The target is a DNA alkylation repair protein from Gilliamella, of which the sequence may be a single domain.

Target sequence: MREKIRKELEIIAEENYRIFAAKLIPNIDNFLGVRLPKLRKIAKKIVQLDYEYYLAMDNHLYFEEVMLQGMIIGEIKLPWTERSRYVKQFISKIDNWSVC

Starting design, a nanobody whose residues are numbered consecutively along the chain: QVQLVESGGGSVQAGGSLRLSCAASGKTDSKYTVGWFRQAPGKEREGVAALSTYDGSTYYADSVKGRFTVSLDNAKNTVYLQMNSLKPEDTALYYCAADGIVLFFSLKPDDYDYWGQGTQVTVSA

The two are predicted to dock like this:
């Protein structure tokens, strides 16, 4: 799953958008240049397929992969008790990636 | 910025065949997915088949598997839907649509940004 989604992101990335958007986000690393509507489509598909499997993996090579995880958590229709587990796991991963 | 034009619709007896064409023009140097959709009177638009222009991969709705085949002619930038063993239940307005997701694509109409005008297919009992 991760490798297929990562390849999709690389294919649909736009260099002109990457250059433009990078001016608006200071110190961004590993930004491919995938437009937000396309990221949202991918996130919705992951929610319908297997979001637990995707969120359990370490998906942070590209900035867009971090964004996808946040979008997926926002799309999941679960009670707060279940959703808070995913939010806590996501924040923990971000803290680890930031230390690196 | 992709324009899509369907053709090949018409009337046919049950058990017959038709081939629909979806010609794409405009900015066609990017890879995309072409989906075929249909809408019968009083029903919601449903996905029939899809093809990625990136790797040629295809996906079919269960209701048409084994009867319908989607294919691509790169030289003409045209996607075909070959419909065999047609049934009266296949009567609908058929659309082609395009989307920029090329590996992780679907048969959901909401995922497609560009649409053709539609071509009518009528299958008589």

Everything said here about structure or binding is a computed prediction drawn from models of the nanobody and target together; nothing has been measured.

Does the nanobody bind the target better with Thr33 to Ser and Asp99 to Glu? The template, meaning the best design so far, is at this point the starting nanobody. Its Thr33, in CDR1, has no lasting contact with the target. Its Asp99, in CDR3, forms a salt bridge with the target's Lys41.

Prediction: Yes, better. Ser33 still has no lasting contact, while Glu99 now forms its salt bridge with the target's Lys45 instead of Lys41. Glu keeps the negative charge on a longer side chain, which probably suits a surface rich in lysine. Both mutations enter the template.

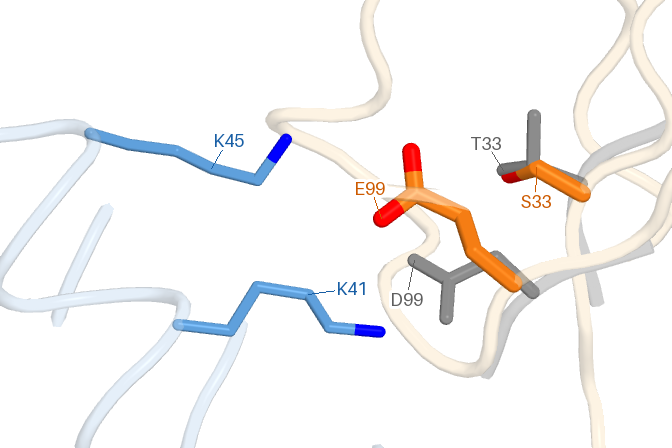
Asp99 to Glu and Thr33 to Ser, with the old side chains in gray, the new ones in orange and the target's Lys41 and Lys45 in blue. Only one of the repeated predictions is pictured each time, with dashes for its possible hydrogen bonds; the text goes by what most predictions agree on, which may be fewer bonds.

Will Phe104 to Asp together with Asp111 to Glu let the nanobody engage the target more strongly? Both residues are in CDR3. In the template, Phe104 lies against the target's Lys4, Ile5, Glu8 and Leu49, and its backbone hydrogen-bonds to Glu8 and Lys45. Asp111 has a backbone hydrogen bond to Lys41 and a salt bridge with Lys45.

Prediction: No, far less strongly. The model finds no placement it can trust, so there are no new contacts to read. Asp111 to Glu preserves the charge, so suspicion falls on position 104, where a charged side chain is a poor partner for Ile5 and Leu49. The pair was not separated, however, and the template is unchanged.

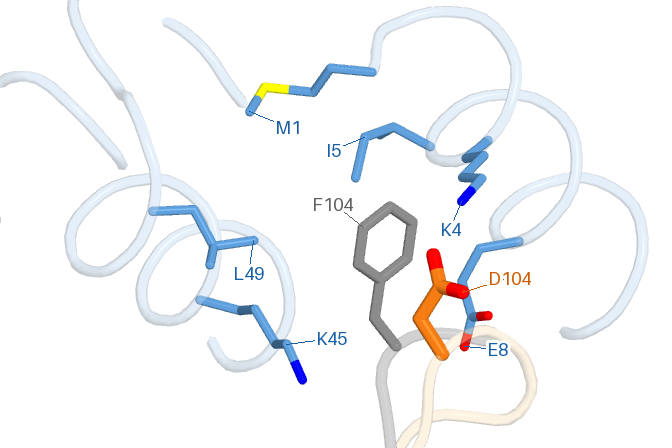
Phe104 to Asp, shown with the target's Met1, Lys4, Ile5, Glu8, Lys45 and Leu49.

Might the variant with Val102 to Ala and Phe104 to Ser be expected to bind the target more poorly? Val102, also in CDR3, rests on the target's Ile11 and hydrogen-bonds through its backbone to Glu8. Phe104 has the same broad contacts as before, with Lys4, Ile5, Glu8 and Leu49.

Prediction: Yes, much poorer binding is expected. Again the modelled complex is too uncertain to show where the new residues sit. Both replacements are smaller, and Ser is polar as well, so the likely cost is lost nonpolar contact. How much each mutation contributes is unknown. The template stays as it was.

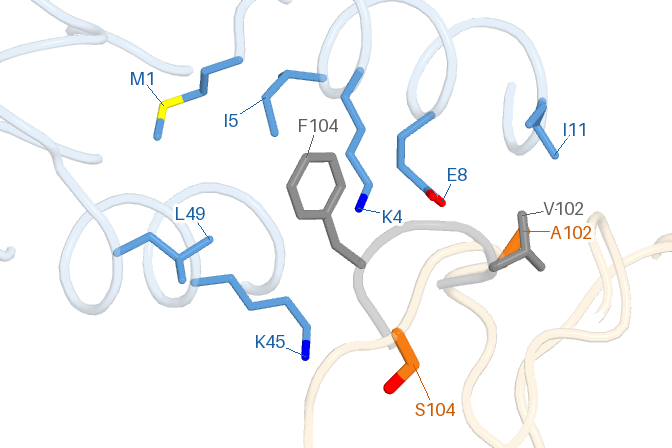
Phe104 to Ser and Val102 to Ala, near the target's Met1, Lys4, Ile5, Glu8, Ile11, Lys45 and Leu49.

Does the nanobody bind the target better with Tyr54 to Ile and Ser106 to Thr? Tyr54, in CDR2, sits against the target's Ile11. Ser106, in CDR3, only grazes Lys45.

Prediction: No, worse. Ile54 keeps just a faint touch on Ile11, and Thr106 grazes Lys45 as Ser106 did. Two contacts appear elsewhere: the nanobody's Lys31 side chain hydrogen-bonds to the backbone of the target's Ile11, and Glu99 rests on Lys41. They do not make up the difference. The smaller, non-aromatic side chain at 54 probably covers Ile11 less well. Neither mutation is kept.

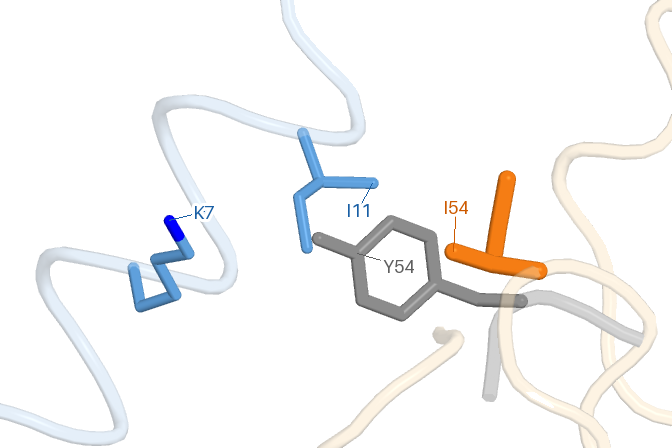
Tyr54 to Ile, beside the target's Lys7 and Ile11.

Will Phe105 to Pro and Asp111 to Pro let the nanobody engage the target more strongly? Phe105, in CDR3, has only a glancing contact with the target's Lys45. Asp111 pairs its charge with Lys45 and uses its backbone to hydrogen-bond to Lys41.

Prediction: Yes, more strongly. Pro105 has no lasting contact. Pro111 gives up the salt bridge but keeps the backbone hydrogen bond to Lys41. Nearby, Leu103 gains a backbone hydrogen bond to Lys4 and Phe104 now lies against Lys45, while Phe104 loses its backbone hydrogen bond to Glu8 and Lys108 loses one to Gln48. This mix of gains and losses does not clearly explain the improvement, and the two prolines cannot be judged apart. Both join the template.

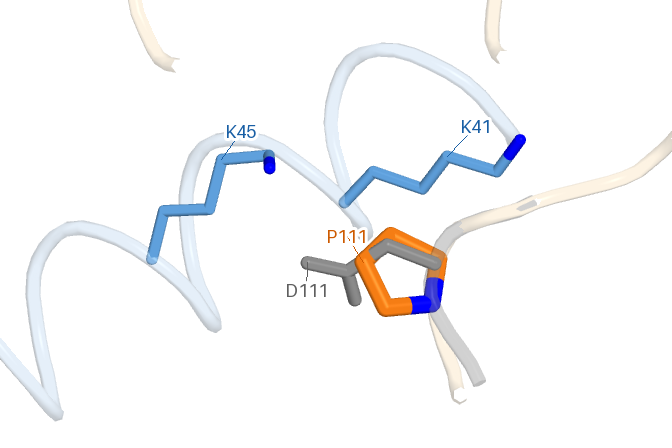
Asp111 to Pro, with the target's Lys41 and Lys45.

Might the variant with Gly100 to Asp and Pro109 to Ala be expected to bind the target more poorly? Gly100, in CDR3, lightly brushes the target's Glu8, Ile12 and Lys38. Pro109, further along the same loop, has no lasting contact.

Prediction: No; it should bind better. Asp100 lies against Lys38 and forms a salt bridge with Lys41, whereas Ala109 still contacts nothing for long. The likely reason is the new negative charge among the target's lysines, though the change at 109 was made at the same time. The template takes on both mutations.

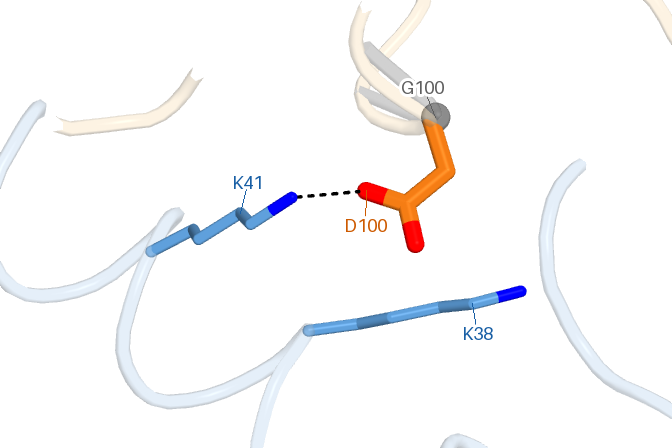
Gly100 to Asp, facing the target's Lys38 and Lys41.

Does the nanobody bind the target better with Ser106 to Gly and Asp113 to Glu? Ser106 grazes the target's Lys45. Asp113, near the end of CDR3, forms a salt bridge with Lys41.

Prediction: No, worse. Gly106 still grazes Lys45 and Glu113 still bridges to Lys41. The one listed loss is elsewhere, where the nanobody's Lys108 no longer rests on the target's Gln48. The contacts at the mutated positions therefore do not account for the drop. The template keeps Ser106 and Asp113.

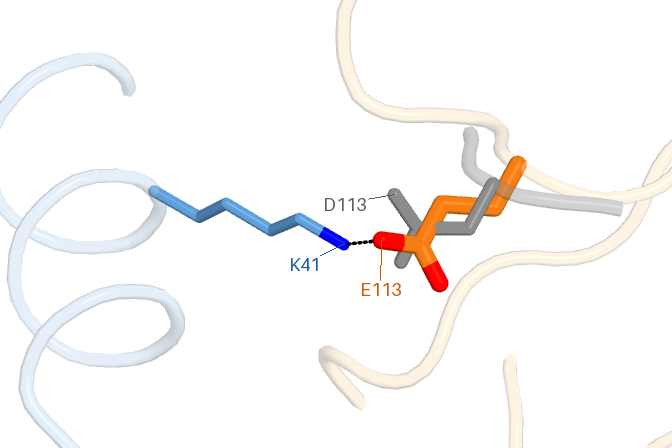
Asp113 to Glu, next to the target's Lys41.

Will Asp100 to Pro and Leu103 to Ile let the nanobody engage the target more strongly? Asp100 touches the target's Lys38 and forms a salt bridge with Lys41. Leu103, in the middle of CDR3, is nestled among Lys4, Lys7, Glu8 and Ile11, with backbone hydrogen bonds to Lys4 and Glu8.

Prediction: No, far less strongly. Pro100 touches Lys38 and Lys41 but has no charge to offer them. Ile103 keeps all four side-chain contacts and the backbone bond to Glu8, but not the one to Lys4. Pro111 gains contact with Lys45, while Ile101 leaves Lys38 and Phe104 leaves Leu49. The lost charge at 100 may explain part of the fall, but the mutations were tried only as a pair. Neither is adopted.

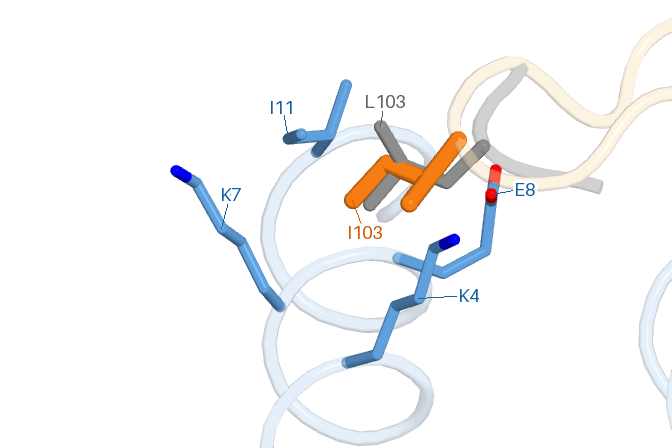
Leu103 to Ile, among the target's Lys4, Lys7, Glu8 and Ile11.

Might the variant with Val102 to Ile and Leu103 to Gln be expected to bind the target more poorly? Val102 covers the target's Ile11 and has a backbone hydrogen bond to Glu8. Leu103 contacts Lys4, Lys7, Glu8 and Ile11, with backbone hydrogen bonds to Lys4 and Glu8.

Prediction: Yes, poorer binding is expected. Ile102 reproduces Val102's contacts. Gln103 makes new side-chain hydrogen bonds, to Glu8 and to the backbone of Lys4, but no longer touches Lys7 or Ile11. The nanobody's Asp55 gains a salt bridge with Lys4, while Tyr54 leaves Lys7 and Phe104 leaves Glu8 and Lys45. Gln is polar, so its hydrogen bonds probably do not replace the nonpolar contact Leu provides. The template is unchanged.

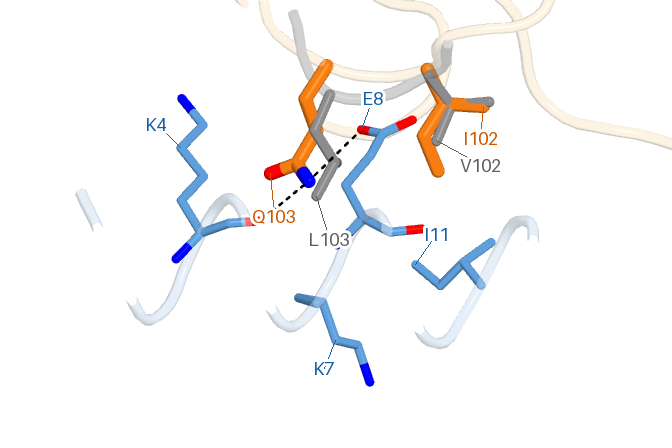
Leu103 to Gln and Val102 to Ile, with the target's Lys4, Lys7, Glu8 and Ile11.

Does the nanobody bind the target better with Glu99 to Trp and Asp113 to Ile? Both original residues are acidic: Glu99 forms a salt bridge with the target's Lys45, and Asp113 with Lys41.

Prediction: No, far worse. Trp99 lies against Lys41, and Ile113 makes only slight contact with the same lysine. Asp100 gains a salt bridge with Lys38, but Ile101 loses its contact with Lys45, Phe104 its backbone hydrogen bond there, and Lys108 its contact with Gln48. Removing two negative charges that face lysines is the likely cause, with the share of each unresolved. Glu99 and Asp113 remain in the template.

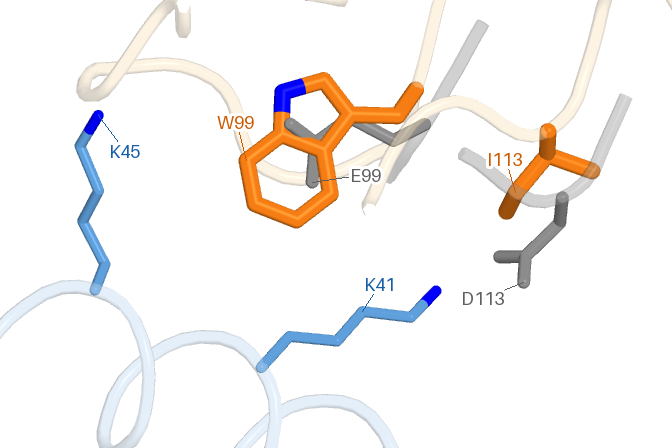
Glu99 to Trp and Asp113 to Ile, near the target's Lys41 and Lys45.

Will Ile101 to Glu and Val102 to Arg let the nanobody engage the target more strongly? Ile101, in CDR3, has wide contact with the target's Glu8, Lys38, Lys41, Ile42 and Lys45. Val102 rests on Ile11, and its backbone hydrogen-bonds to Glu8.

Prediction: No, far less strongly. The model cannot place this variant with confidence, so its contacts remain unknown. Two nonpolar side chains have become charged, which probably suits Ile11 and Ile42 badly, even with lysines close by. The mutations are not separated, and neither is carried forward.

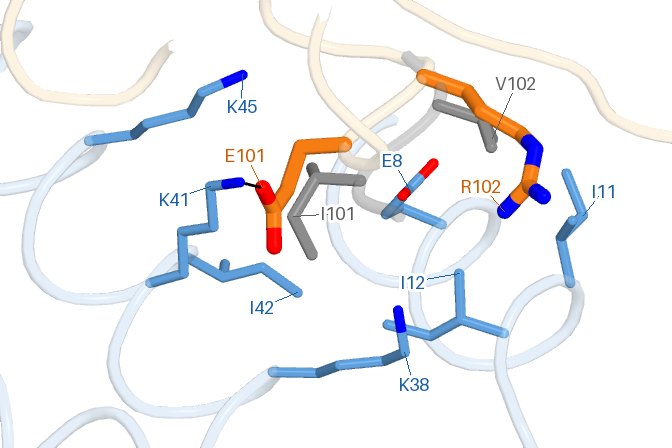
Ile101 to Glu and Val102 to Arg, with the target's Glu8, Ile11, Ile12, Lys38, Lys41, Ile42 and Lys45.

Might the variant with Leu103 to Gln and Pro111 to Tyr be expected to bind the target more poorly? Leu103 is in its usual place among the target's Lys4, Lys7, Glu8 and Ile11. Pro111 touches Lys41 and hydrogen-bonds to it through its backbone.

Prediction: Yes, much poorer binding is expected. Tyr111 keeps that backbone bond and spreads over Lys41, Lys44 and Lys45. Gln103 hydrogen-bonds through its side chain to Glu8 and to the backbone of Lys4, but of Leu103's four side-chain contacts only the one with Lys4 remains. Asp100 moves its salt bridge from Lys41 to Lys38, and Phe104 leaves Lys45. The lost nonpolar contact at 103 is a plausible cause, although Tyr111 may also contribute. The template stands.

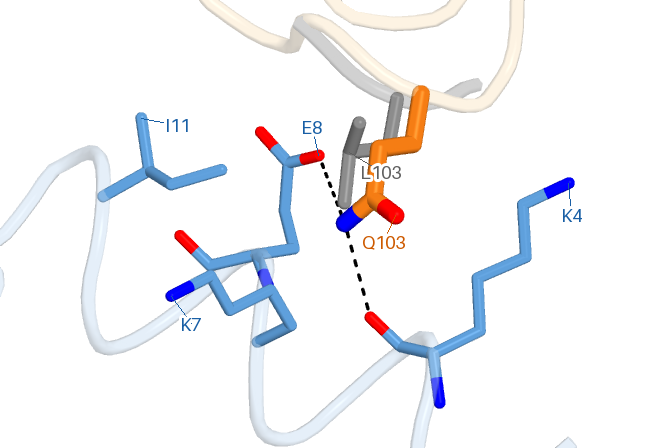
Leu103 to Gln, beside the target's Lys4, Lys7, Glu8 and Ile11.

Does the nanobody bind the target better with Ile101 to Asn and Pro111 to Asp? Ile101 touches the target's Glu8, Lys38, Lys41, Ile42 and Lys45. Pro111 contacts Lys41 through both its side chain and a backbone hydrogen bond.

Prediction: No, far worse. No reliable arrangement emerges from the model, so the new contacts cannot be described. Asn is polar where Ile is nonpolar, which may cost contact with Ile42, but the change at 111 is present too. Both mutations are dropped.

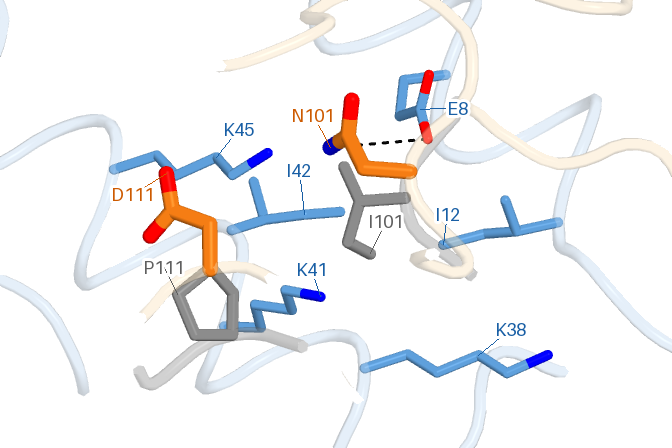
Ile101 to Asn and Pro111 to Asp, around the target's Glu8, Ile12, Lys38, Lys41, Ile42 and Lys45.

Will Tyr54 to Leu and Pro111 to Asp let the nanobody engage the target more strongly? Tyr54 sits against the target's Lys7 and Ile11. Pro111 has the same contacts with Lys41 as before, and the mutation returns this position to the Asp of the starting nanobody.

Prediction: No, less strongly. Asp111 keeps the backbone hydrogen bond to Lys41 and regains a salt bridge with Lys45, and Glu99 adds one with Lys41. Leu54 holds on to Ile11 but not Lys7, and Ile101 leaves Lys38. The added salt bridges are evidently not enough, perhaps because Leu lacks the aromatic ring of Tyr. Tyr54 and Pro111 stay in the template.

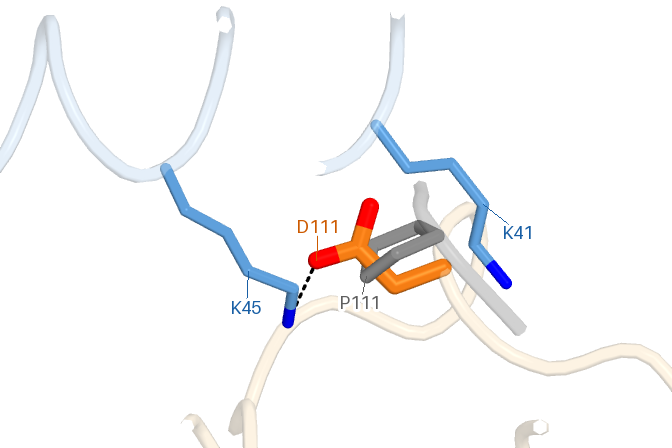
Pro111 to Asp, with the target's Lys41 and Lys45.

Might the variant with Ile101 to Thr and Phe104 to Tyr be expected to bind the target more poorly? Ile101 has its five contacts, with Glu8, Lys38, Lys41, Ile42 and Lys45 of the target. Phe104 lies against Lys4, Ile5, Glu8, Lys45 and Leu49, with a backbone hydrogen bond to Lys45.

Prediction: Yes, much poorer binding is expected. Thr101 touches only Lys41 and hydrogen-bonds to Lys45. Tyr104 keeps Lys4, Ile5, Leu49 and the backbone bond, but loses its side-chain contact with Glu8 and Lys45. Pro111 gains contact with Lys45. The larger loss is at 101, where Thr is smaller and more polar than Ile, so that is the likelier source of the trouble. The template does not change.

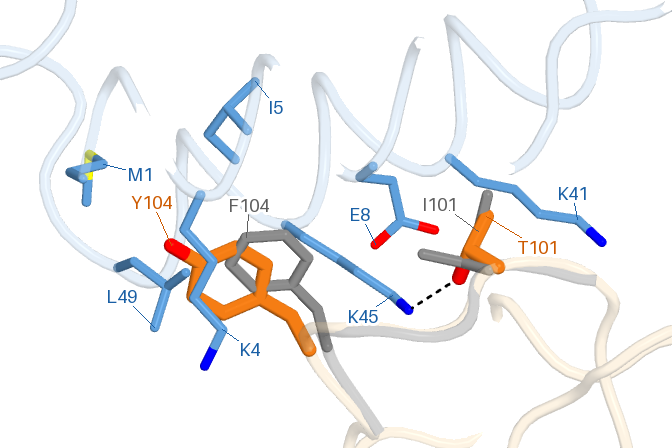
Phe104 to Tyr and Ile101 to Thr, with the target's Met1, Lys4, Ile5, Glu8, Lys41, Lys45 and Leu49.

Does the nanobody bind the target better with Glu99 to Asp and Asp100 to Leu? Glu99 forms a salt bridge with the target's Lys45. Asp100 forms one with Lys41 and also touches Lys38.

Prediction: No, worse. Asp99 bridges to both Lys41 and Lys45, while Leu100 keeps only the contact with Lys38. The nanobody's Lys31 now touches Ile11 and Tyr54 hydrogen-bonds to Lys7, but Lys108 leaves Gln48. The missing charge at 100 is a reasonable suspect, though the shorter acid at 99 could matter as well. Glu99 and Asp100 are retained.

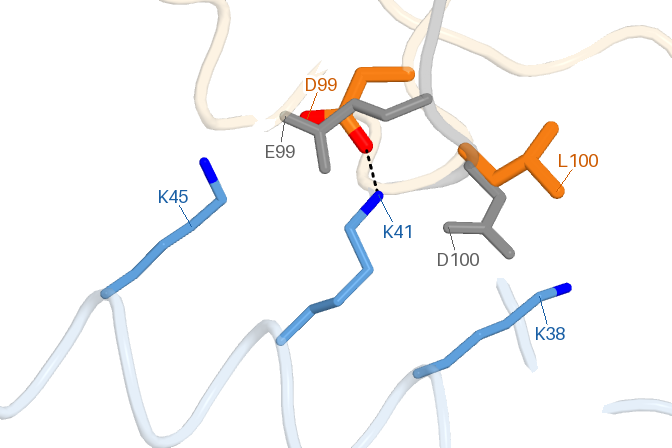
Asp100 to Leu and Glu99 to Asp, facing the target's Lys38, Lys41 and Lys45.

Will Ile101 to Tyr and Leu103 to Gln let the nanobody engage the target more strongly? Ile101 covers the target's Glu8, Lys38, Lys41, Ile42 and Lys45. Leu103 covers Lys4, Lys7, Glu8 and Ile11, with backbone hydrogen bonds to Lys4 and Glu8.

Prediction: No, far less strongly. The predicted complex is too unsure for any new contact to be named. Tyr is bulkier than Ile and Gln more polar than Leu, so either change could disturb this nonpolar stretch of the loop. The template remains the same.

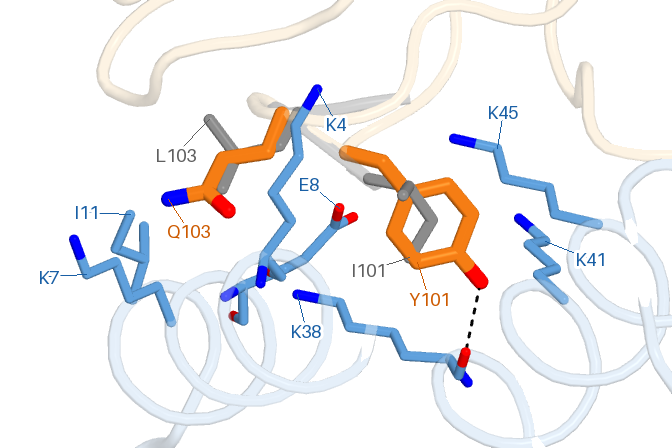
Ile101 to Tyr and Leu103 to Gln, near the target's Lys4, Lys7, Glu8, Ile11, Lys38, Lys41 and Lys45.

Might the variant with Phe104 to Asp and Pro111 to Ile be expected to bind the target more poorly? Phe104 spans the target's Lys4, Ile5, Glu8, Lys45 and Leu49. Pro111 touches Lys41 and holds it with a backbone hydrogen bond.

Prediction: Yes, much poorer binding is expected. Once more there is no dependable model to read. Asp104 now has a different partner mutation from its earlier trial, and the result is just as poor, which fits the idea that a small charged residue cannot stand in for Phe here. Both mutations are set aside.

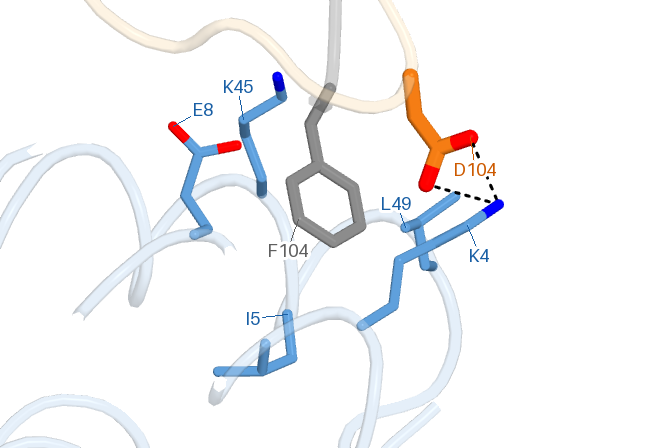
Phe104 to Asp, with the target's Lys4, Ile5, Glu8, Lys45 and Leu49.

Does the nanobody bind the target better with Glu99 to Leu and Asp113 to His? Glu99 forms a salt bridge with the target's Lys45, and Asp113 forms one with Lys41.

Prediction: No, far worse. The new side chains cannot be located with any confidence. Neither Leu nor His brings the negative charge that these lysines had as a partner, which is the probable reason, though the two positions are not tested apart. The template is left as it was.

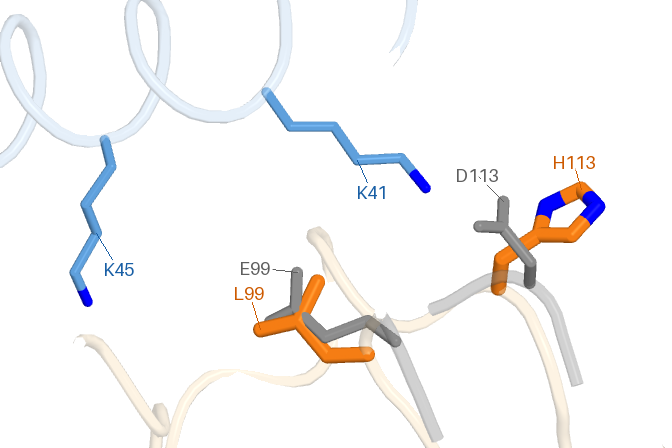
Glu99 to Leu and Asp113 to His, beside the target's Lys41 and Lys45.

The best design overall is therefore the template carrying Thr33 to Ser, Asp99 to Glu, Gly100 to Asp, Phe105 to Pro, Pro109 to Ala and Asp111 to Pro. It is predicted to bind far better than the starting nanobody, with moderate confidence in the modelled interface.

Final design: QVQLVESGGGSVQAGGSLRLSCAASGKTDSKYSVGWFRQAPGKEREGVAALSTYDGSTYYADSVKGRFTVSLDNAKNTVYLQMNSLKPEDTALYYCAAEDIVLFPSLKADPYDYWGQGTQVTVSA

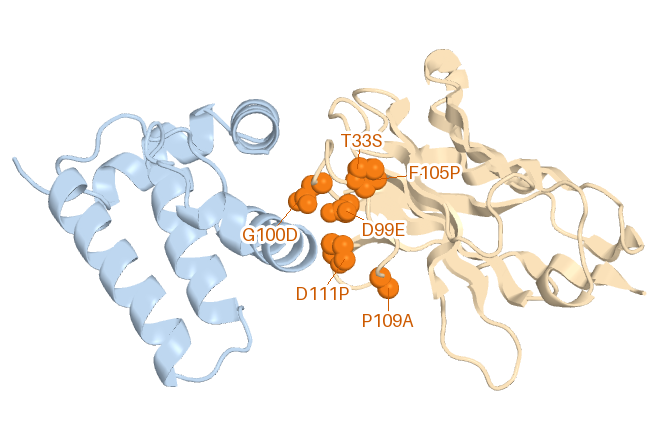
The whole final complex, with the target in pale blue, the nanobody in pale orange and the side chains that differ from the start as orange spheres.

What this target appears to want is a CDR3 that combines a nonpolar center with acidic flanks. The predictions favor keeping Ile101, Val102, Leu103 and Phe104, which meet a surface where Ile5, Ile11, Ile42 and Leu49 lie among lysines. Every replacement tried at 101, whether charged, polar or aromatic, came with a large predicted loss. At 103, Gln did poorly with three different partners, and even Ile did poorly beside Asp100 to Pro. Position 104 seems to need a large aromatic side chain, and Asp and Ser look like choices to avoid; Tyr kept much of the contact, but was tried only alongside a damaging change at 101. At 102, Ile preserved the contacts of Val, so the fault in that variant may lie with its partner.

Around this center, the predictions favor acids facing Lys38, Lys41 and Lys45: Glu at 99, Asp at 100 and Asp at 113. Uncharged replacements there always accompanied a loss, although each was paired with another mutation. More acid is not always better, since Pro111 belongs to the best design and a return to Asp did not help in either pairing. In CDR2, Tyr54 is favored over Ile or Leu for covering Ile11. The gains that came with Pro105 and Pro111 remain unexplained by contacts, and Ser33 and Ala109 touch nothing for long, so these four teach less than the residues that meet the target directly.